# Shaping a minibinder against a pyrroline-5-carboxylate reductase domain protein

The target was a bacterial protein containing a pyrroline-5-carboxylate reductase catalytic N-terminal domain.

Target sequence: MKLAFVGGTGPEGLGLAMRMALAGHEVAIGSRSTERGLEGATKVAEKVEGAKTSGGANAEVIPDADVVFLTFPYSGQEATLAALGSALDGKIVCNVVAPLEFQQGVGAVALNVPGNSALQESIKQLPNARIVSAFQNMSAEELQETEHPIDCDVLVCGRDVEAKQVVISLANQIQGVRGVDAGGPSQSRYVEMLTSLLININRKYKTQSSIKLVGLDGGH

The binder was a helical miniprotein of 94 residues.

Starting sequence: SEELEELREKLEEAREVAERMIENDDTSEETEDALQVLVQQIDAGLYAFELDEEVEESIERIAEAFEELKVLYEEHGAGDAFRSMSFLYGALVN

Backbone model:
């Protein structure tokens, strides 16, 4: 498949792109400009031997994409989606955004999102896009360490059943990852919050932890 | 612009230094919190620069995070990593 990464020059976008390129997909890194996108594509190609990469401005990488990943900070979601507008109409979109901040004396804190979740806000903003959420609980560092499997469940939320199945299939192609249908858009709030919890646990134990749902039969 | 490109490069360097400091087992939780705030503000700012929006507000938020980190290091002593970050911060505000 051809996978586009909007705001994909950040650590999370590059990490997901590296994993998808390792799985044999064509990855297109989107950024503000063609030059920035190409720099991101070069980083993926340097990390993953034989990667099929391209780069461009965000709007340039969307038309040919089978799936569009949103890999920017929550603070940029409203403006980015406004600028893209109808370019995402009919596209399968995977929202990776985890709304969080860091607070002195506390660590990571999940933000109070007025629309309940980043996923629900993005669906409301672009109702003609097929938006699901996933991958919020995966660290950029682990994603970029492509020689190591990631022992993790990826919880996929959304209303579009076909779009969720596509994203679950992509998650299952990351070595060690299991995609799980986690239900409708409102479930995304809980999954988005897991990022903050895992960051704080990882700090306490000085490790990279993840989650897995015990008790699911092996029906991925 | 060429000025914004230099700022972006300096912020990416500062981010890398901050991440290495976060991964250092000797870094206190208090200092790690300030470093994580800094990294988040850098990431938000780098993205805001890509959107060509509110650059001054982004710089102010990054500068505030740097000042909090600087206060902590003045109280607890500074290592070579902090001196590297102080140099990059000076380049940022100029």

The site on the target included a stretch of strand and loop from L100 to G107, a patch between F72 and T80, and the charged residues R32, R36, E141 and R203. The binder faced it mainly with helix 2.

All structures and binding outcomes here came from prediction, and none from measurement. Each candidate was made from, and compared with, the best design so far, called the template.

## 1. V37→I

V37→I, in helix 2, was predicted to improve binding. Valine had rested against target F102 alone, whereas isoleucine also reached Q103 and Q104. Its extra carbon probably covered more surface while preserving the branched shape. This candidate became the template.

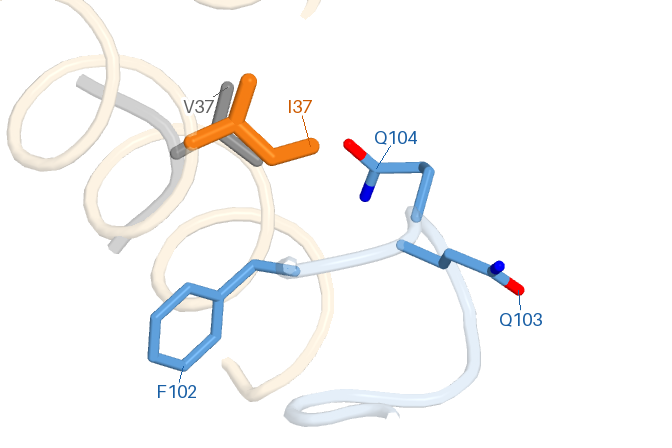
V37→I beside target F102, Q103 and Q104, with the old side chain gray, the new one orange and target residues blue. The close-ups each come from a single predicted structure, whose polar contacts are dashed; the text goes by what most predictions agree on, which may be fewer bonds.

## 2. D25→S/D33→E

D25→S/D33→E was far inferior by the score and was discarded. Binder D25, in a loop, had only grazed target K206. D33, in helix 2, had touched target Q104, hydrogen-bonded to the G105 backbone and formed a salt bridge with R203. The candidate could not be placed reliably on the target, so no new contacts were available to explain the loss.

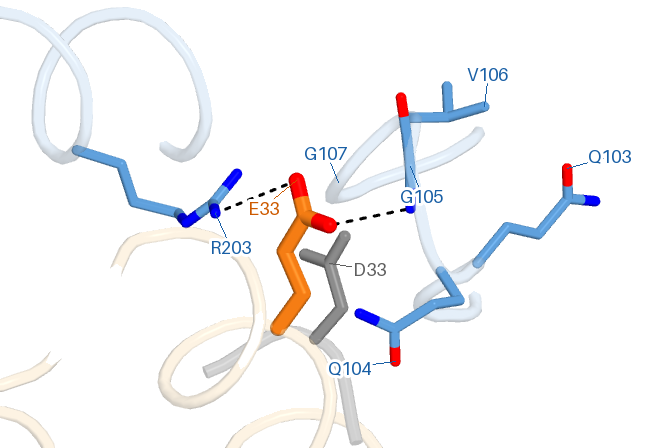
D33→E with target Q104, G105 and R203.

## 3. E23→K/I37→M

The pair E23→K/I37→M was predicted to impair binding, and the template stood. In helix 1, lysine turned a like-charge encounter with target E141 into a salt bridge. Methionine, however, kept only target F102 and lost Q103 and Q104. The flexible, unbranched side chain was the likelier cause.

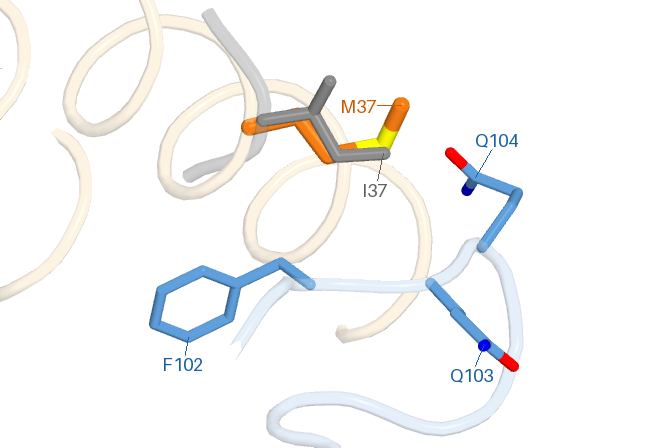
I37→M next to target F102, Q103 and Q104.

## 4. E23→K/Q40→H

E23→K/Q40→H was superior by the score. Lysine again paired with target E141. In helix 2, Q40 had hydrogen-bonded to the backbone of target L100 and F102. Histidine kept the L100 bond and lay against L100, E101 and F102, suggesting that a flat ring suited this strand. Binder Q36 also gained a hydrogen bond to target R203. Both mutations were carried forward.

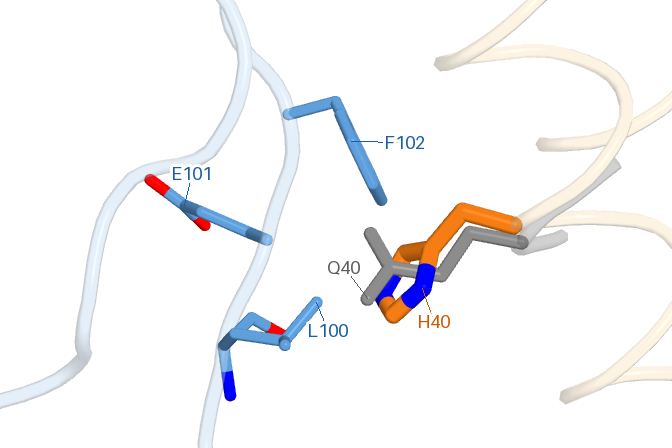
Q40→H along target L100, E101 and F102.

## 5. K23→R/D33→E

K23→R/D33→E was inferior by the score and was dropped. Arginine hardly reached target E141, and that salt bridge disappeared. Binder E33 retained the bonds to target G105 and R203 and added one to Q104, while binder T27 and E32 engaged target K206. With contacts both gained and lost, the cause remained unclear.

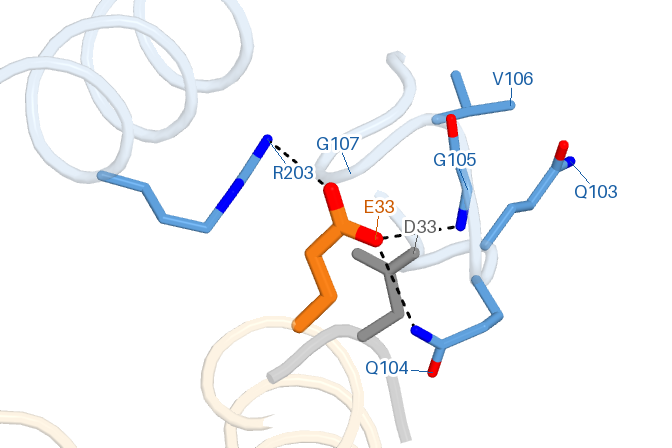
D33→E amid target Q104, G105, V106 and R203.

## 6. H40→V

The single mutation H40→V was predicted to impair binding. Valine, whose side chain cannot hydrogen-bond, lost the link to the target L100 backbone and touched only F102. Binder Q36 also let go of target R203. New contacts from binder L51 to target T80 and from binder D52 to target R32 apparently did not compensate, and histidine stayed.

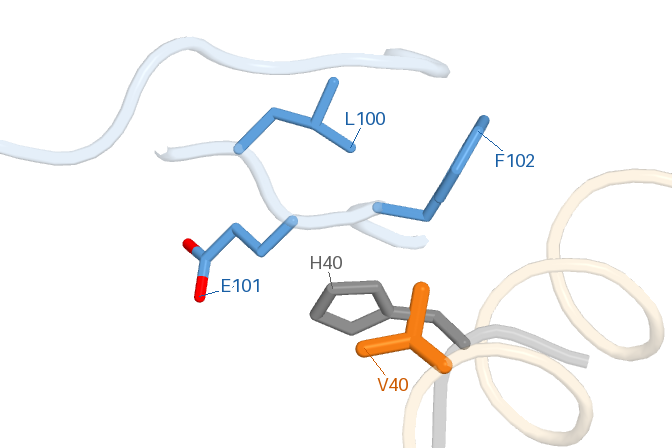
H40→V opposite target L100, E101 and F102.

## 7. A44→N/E50→D

Together, A44→N/E50→D in helix 2 were predicted to improve binding. Alanine had scarcely met target P73 and S75, whereas asparagine hydrogen-bonded to S75. The shorter acid at position 50 stayed against target R32 but gave up a hydrogen bond to S31. The new S75 bond was a plausible benefit, although neither mutation was tested alone. Both entered the template.

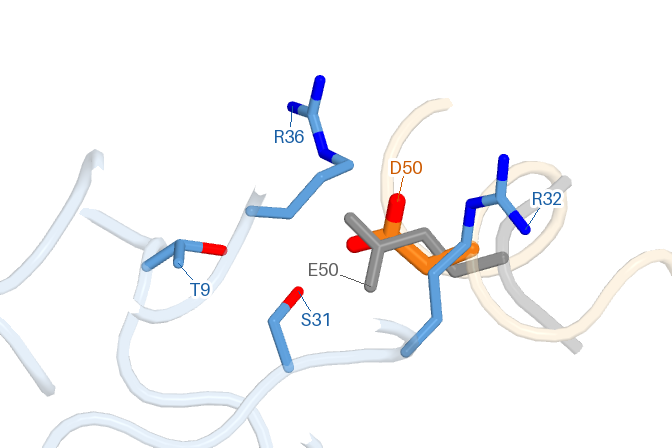
E50→D near target T9, S31, R32 and R36.

## 8. E32→Q/Q36→G

By the score, E32→Q/Q36→G was inferior, and it was set aside. Both helix 2 positions had engaged target R203. Neutral glutamine at 32 still touched it but lost the salt bridge. Glycine at 36 lost the hydrogen bond and nearly all contact with target F102. Either loss could have mattered.

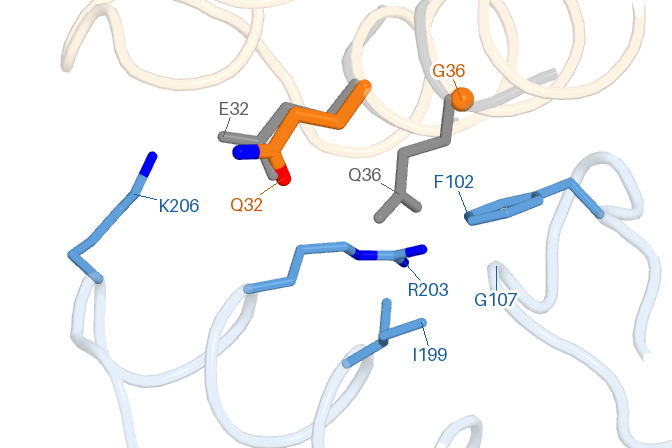
E32→Q/Q36→G with target F102, I199, R203 and K206.

## 9. L72→Q/Y73→M

L72→Q/Y73→M, in helix 3, was superior by the score and became the template. Neither original residue had made lasting contact with the target. Glutamine now leaned on target Q104, while methionine still had no steady partner. A polar neighbor may have suited that loop, but an indirect effect of methionine on the binder's own packing was also possible.

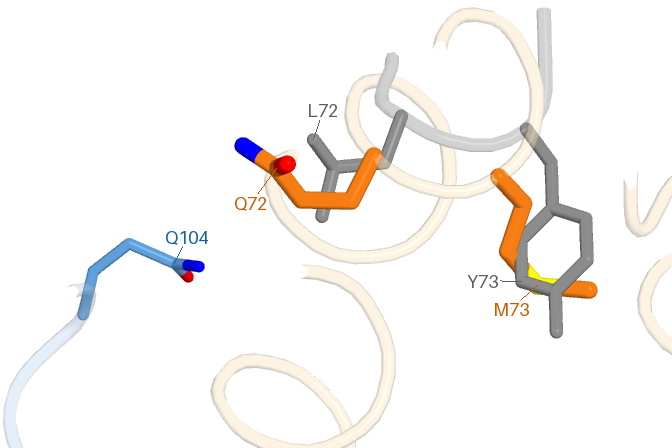
L72→Q/Y73→M shown with target Q104.

## 10. K23→E

The reversion K23→E left predicted binding about unchanged, and the template kept lysine. The salt bridge to target E141 gave way to neighboring negative charges at little cost, perhaps because water screened them. This suggested that Q40→H had supplied most of the gain in candidate 4.

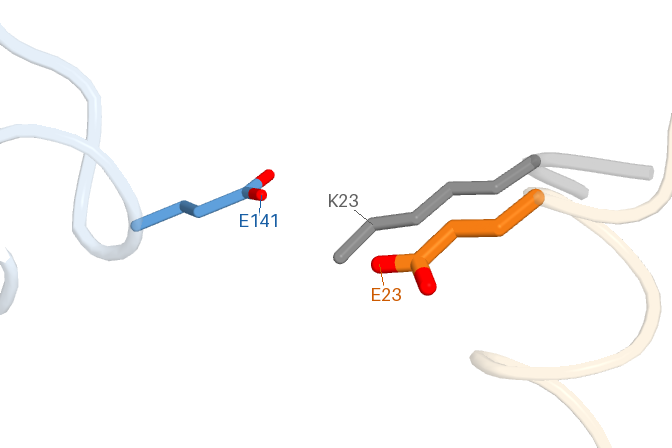
K23→E facing target E141.

## 11. I37→V/L51→K

I37→V/L51→K was predicted to impair binding severely and was rejected. Valine held target F102 and Q103 but lost Q104. Further along helix 2, L51 had brushed target G76, A79 and T80, whereas lysine brushed only T80. Reduced packing and a charge beside an uncharged patch may have combined, though such small contact changes did not fully explain the drop.

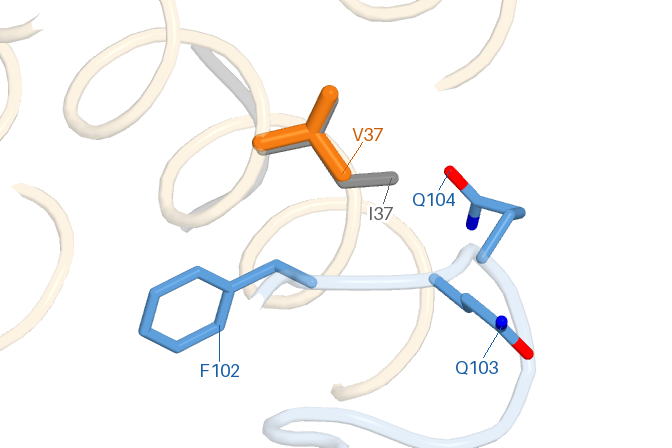
I37→V alongside target F102, Q103 and Q104.

## 12. E30→D/D50→L

The helix 2 pair E30→D/D50→L was far inferior by the score and was not kept. Position 30 preserved its backbone hydrogen bond to target Q104. Leucine at 50 touched target R36 and bonded to R32 through its own backbone, but could not replace aspartate's salt bridge. Binder E5 also lost its bridge to target R32, so leaving that arginine without acidic partners was a likely cost.

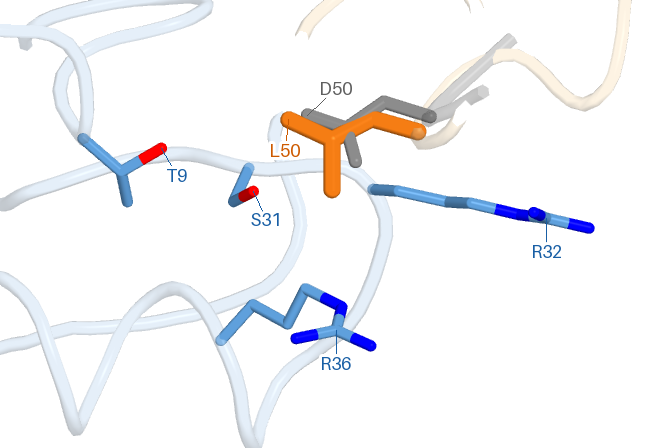
D50→L near target S31, R32 and R36.

## 13. I37→E/H40→Y

I37→E/H40→Y was predicted to impair binding greatly, leaving the template in place. Glutamate put a charge beside the target F102 ring and lost Q103 and Q104. Tyrosine reproduced histidine's contacts, which pointed to position 37, although its bulk might also have shifted the binder. Elsewhere, binder E5 lost its bridge to target R32, and binder E29 and E32 lost bonds to target R203.

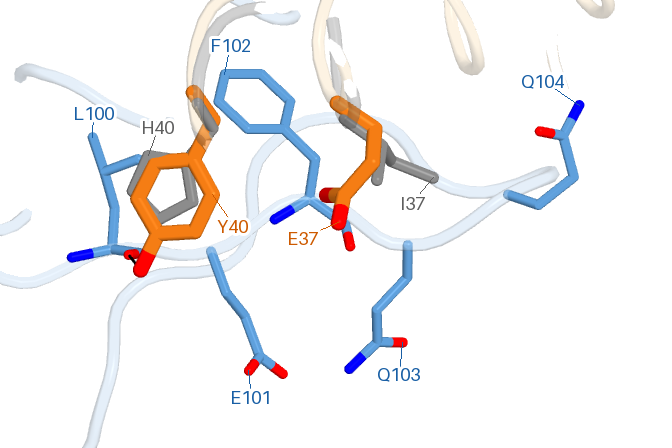
I37→E/H40→Y along target L100 through Q104.

## 14. Q36→G

On its own, Q36→G was inferior by the score. Removing the side chain erased the hydrogen bond to target R203 and most of the packing against F102. Glycine may also have loosened helix 2. Fresh contacts with target R36, V106 and K206 evidently fell short of compensating, and glutamine was retained.

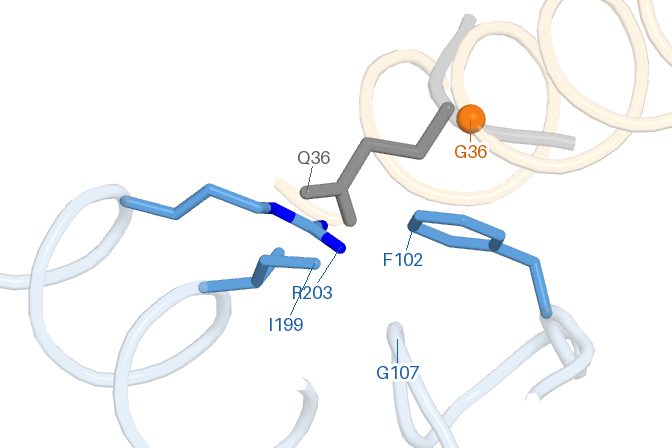
Q36→G with target F102, G107, I199 and R203.

## 15. E32→K/I37→Y

The candidate carrying E32→K/I37→Y was far inferior by the score and went no further. Lysine replaced a salt bridge to target R203 with a like-charge contact, although binder E29 formed a bridge instead. Tyrosine lay against target E101 and F102, abandoning Q103 and Q104. Charge reversal and poor shape fit were both plausible causes.

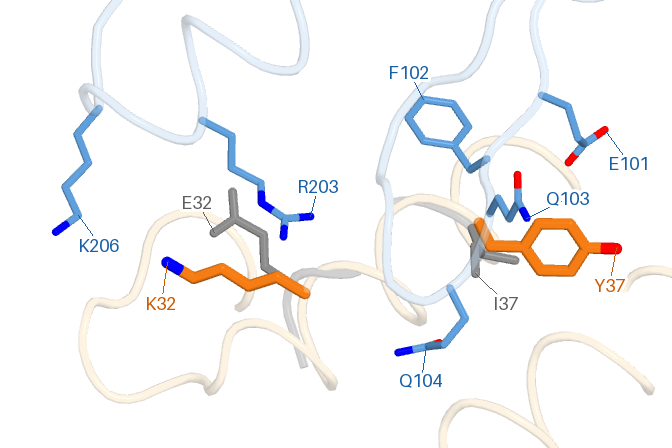
E32→K/I37→Y with target E101 through Q104, R203 and K206.

## 16. E5→Q/H40→V

E5→Q/H40→V was predicted to impair binding sharply and was discarded. In helix 1, E5 had formed salt bridges with target R32 and R36, whereas glutamine merely skimmed target E39. Valine again touched only target F102, and bonds to R203 were lost. The drop exceeded that of H40→V alone, hinting that the acid mattered, though the templates differed.

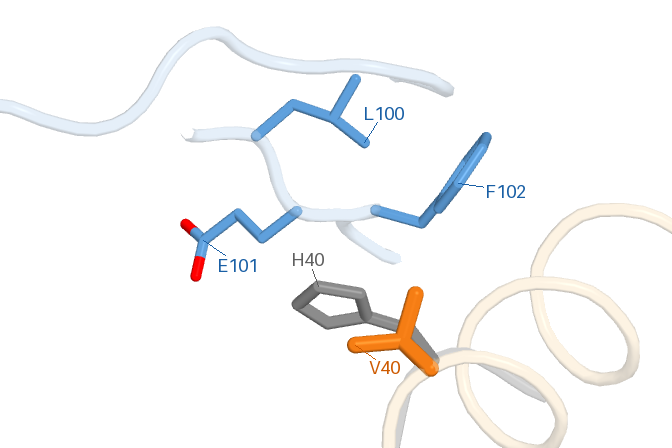
H40→V beside target L100, E101 and F102.

## 17. Y47→I

Y47→I, in helix 2, was inferior by the score, so tyrosine stayed. Its ring had covered target F72, P73 and G76, with a hydrogen bond to T80. Isoleucine reached only G76, and bonds to target R203 were lost elsewhere. Hydrophobicity alone seemed no substitute for tyrosine's reach and hydroxyl group.

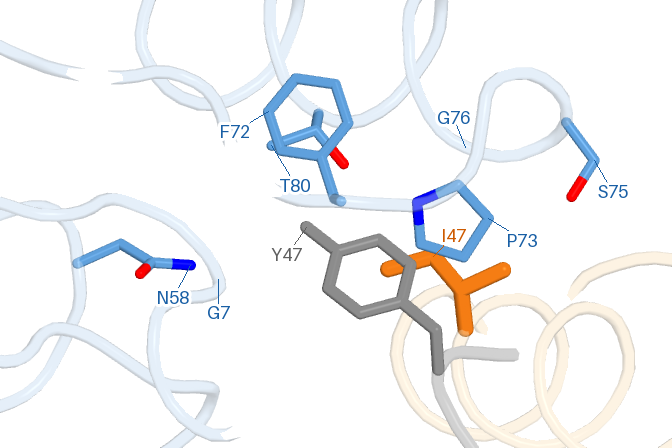
Y47→I with target F72, P73, G76 and T80.

## The resulting design

Candidate 9 was the best overall and was far superior to the start by the score. It carried E23→K/V37→I/Q40→H/A44→N/E50→D/L72→Q/Y73→M, and its interface was predicted with confidence.

Final sequence: SEELEELREKLEEAREVAERMIKNDDTSEETEDALQILVHQIDNGLYAFDLDEEVEESIERIAEAFEELKVQMEEHGAGDAFRSMSFLYGALVN

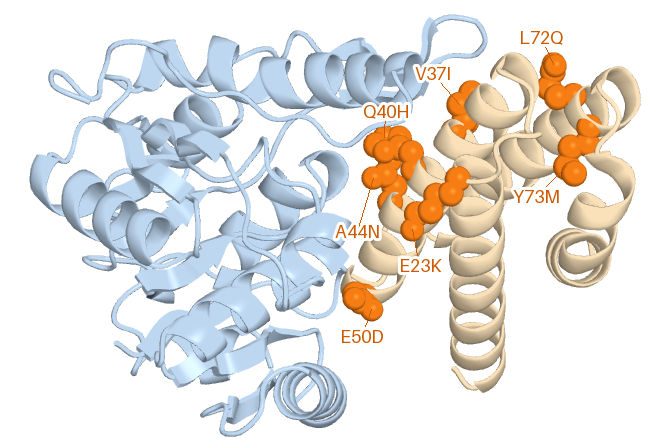
The final complex, with the target pale blue, the binder pale orange and side chains that differ from the start as orange spheres.

## What the target wanted from a binder

The predictions favored a helix 2 fitted closely to target L100 through Q104. On the binder, that meant a branched, hydrophobic isoleucine at 37, a histidine at 40 that both packed and hydrogen-bonded, and a glutamine at 36 spanning target F102 and R203. Binder Y47 covered the patch around target P73. Polar amides at binder positions 44 and 72 added contacts, though each arrived with a second mutation.

Acids were favored opposite the target's arginines: binder E5 and D50 near target R32, and binder E32 and D33 near target R203. That evidence also came from paired mutations. The charge at binder position 23 mattered little.

The clearest things to avoid in the binder were glycine at 36, valine at 40 and isoleucine at 47. Designs with a smaller, unbranched, charged or aromatic residue at 37, or with any of those acids neutralized or reversed, were also predicted to bind less well, as were both that lengthened D33 to glutamate.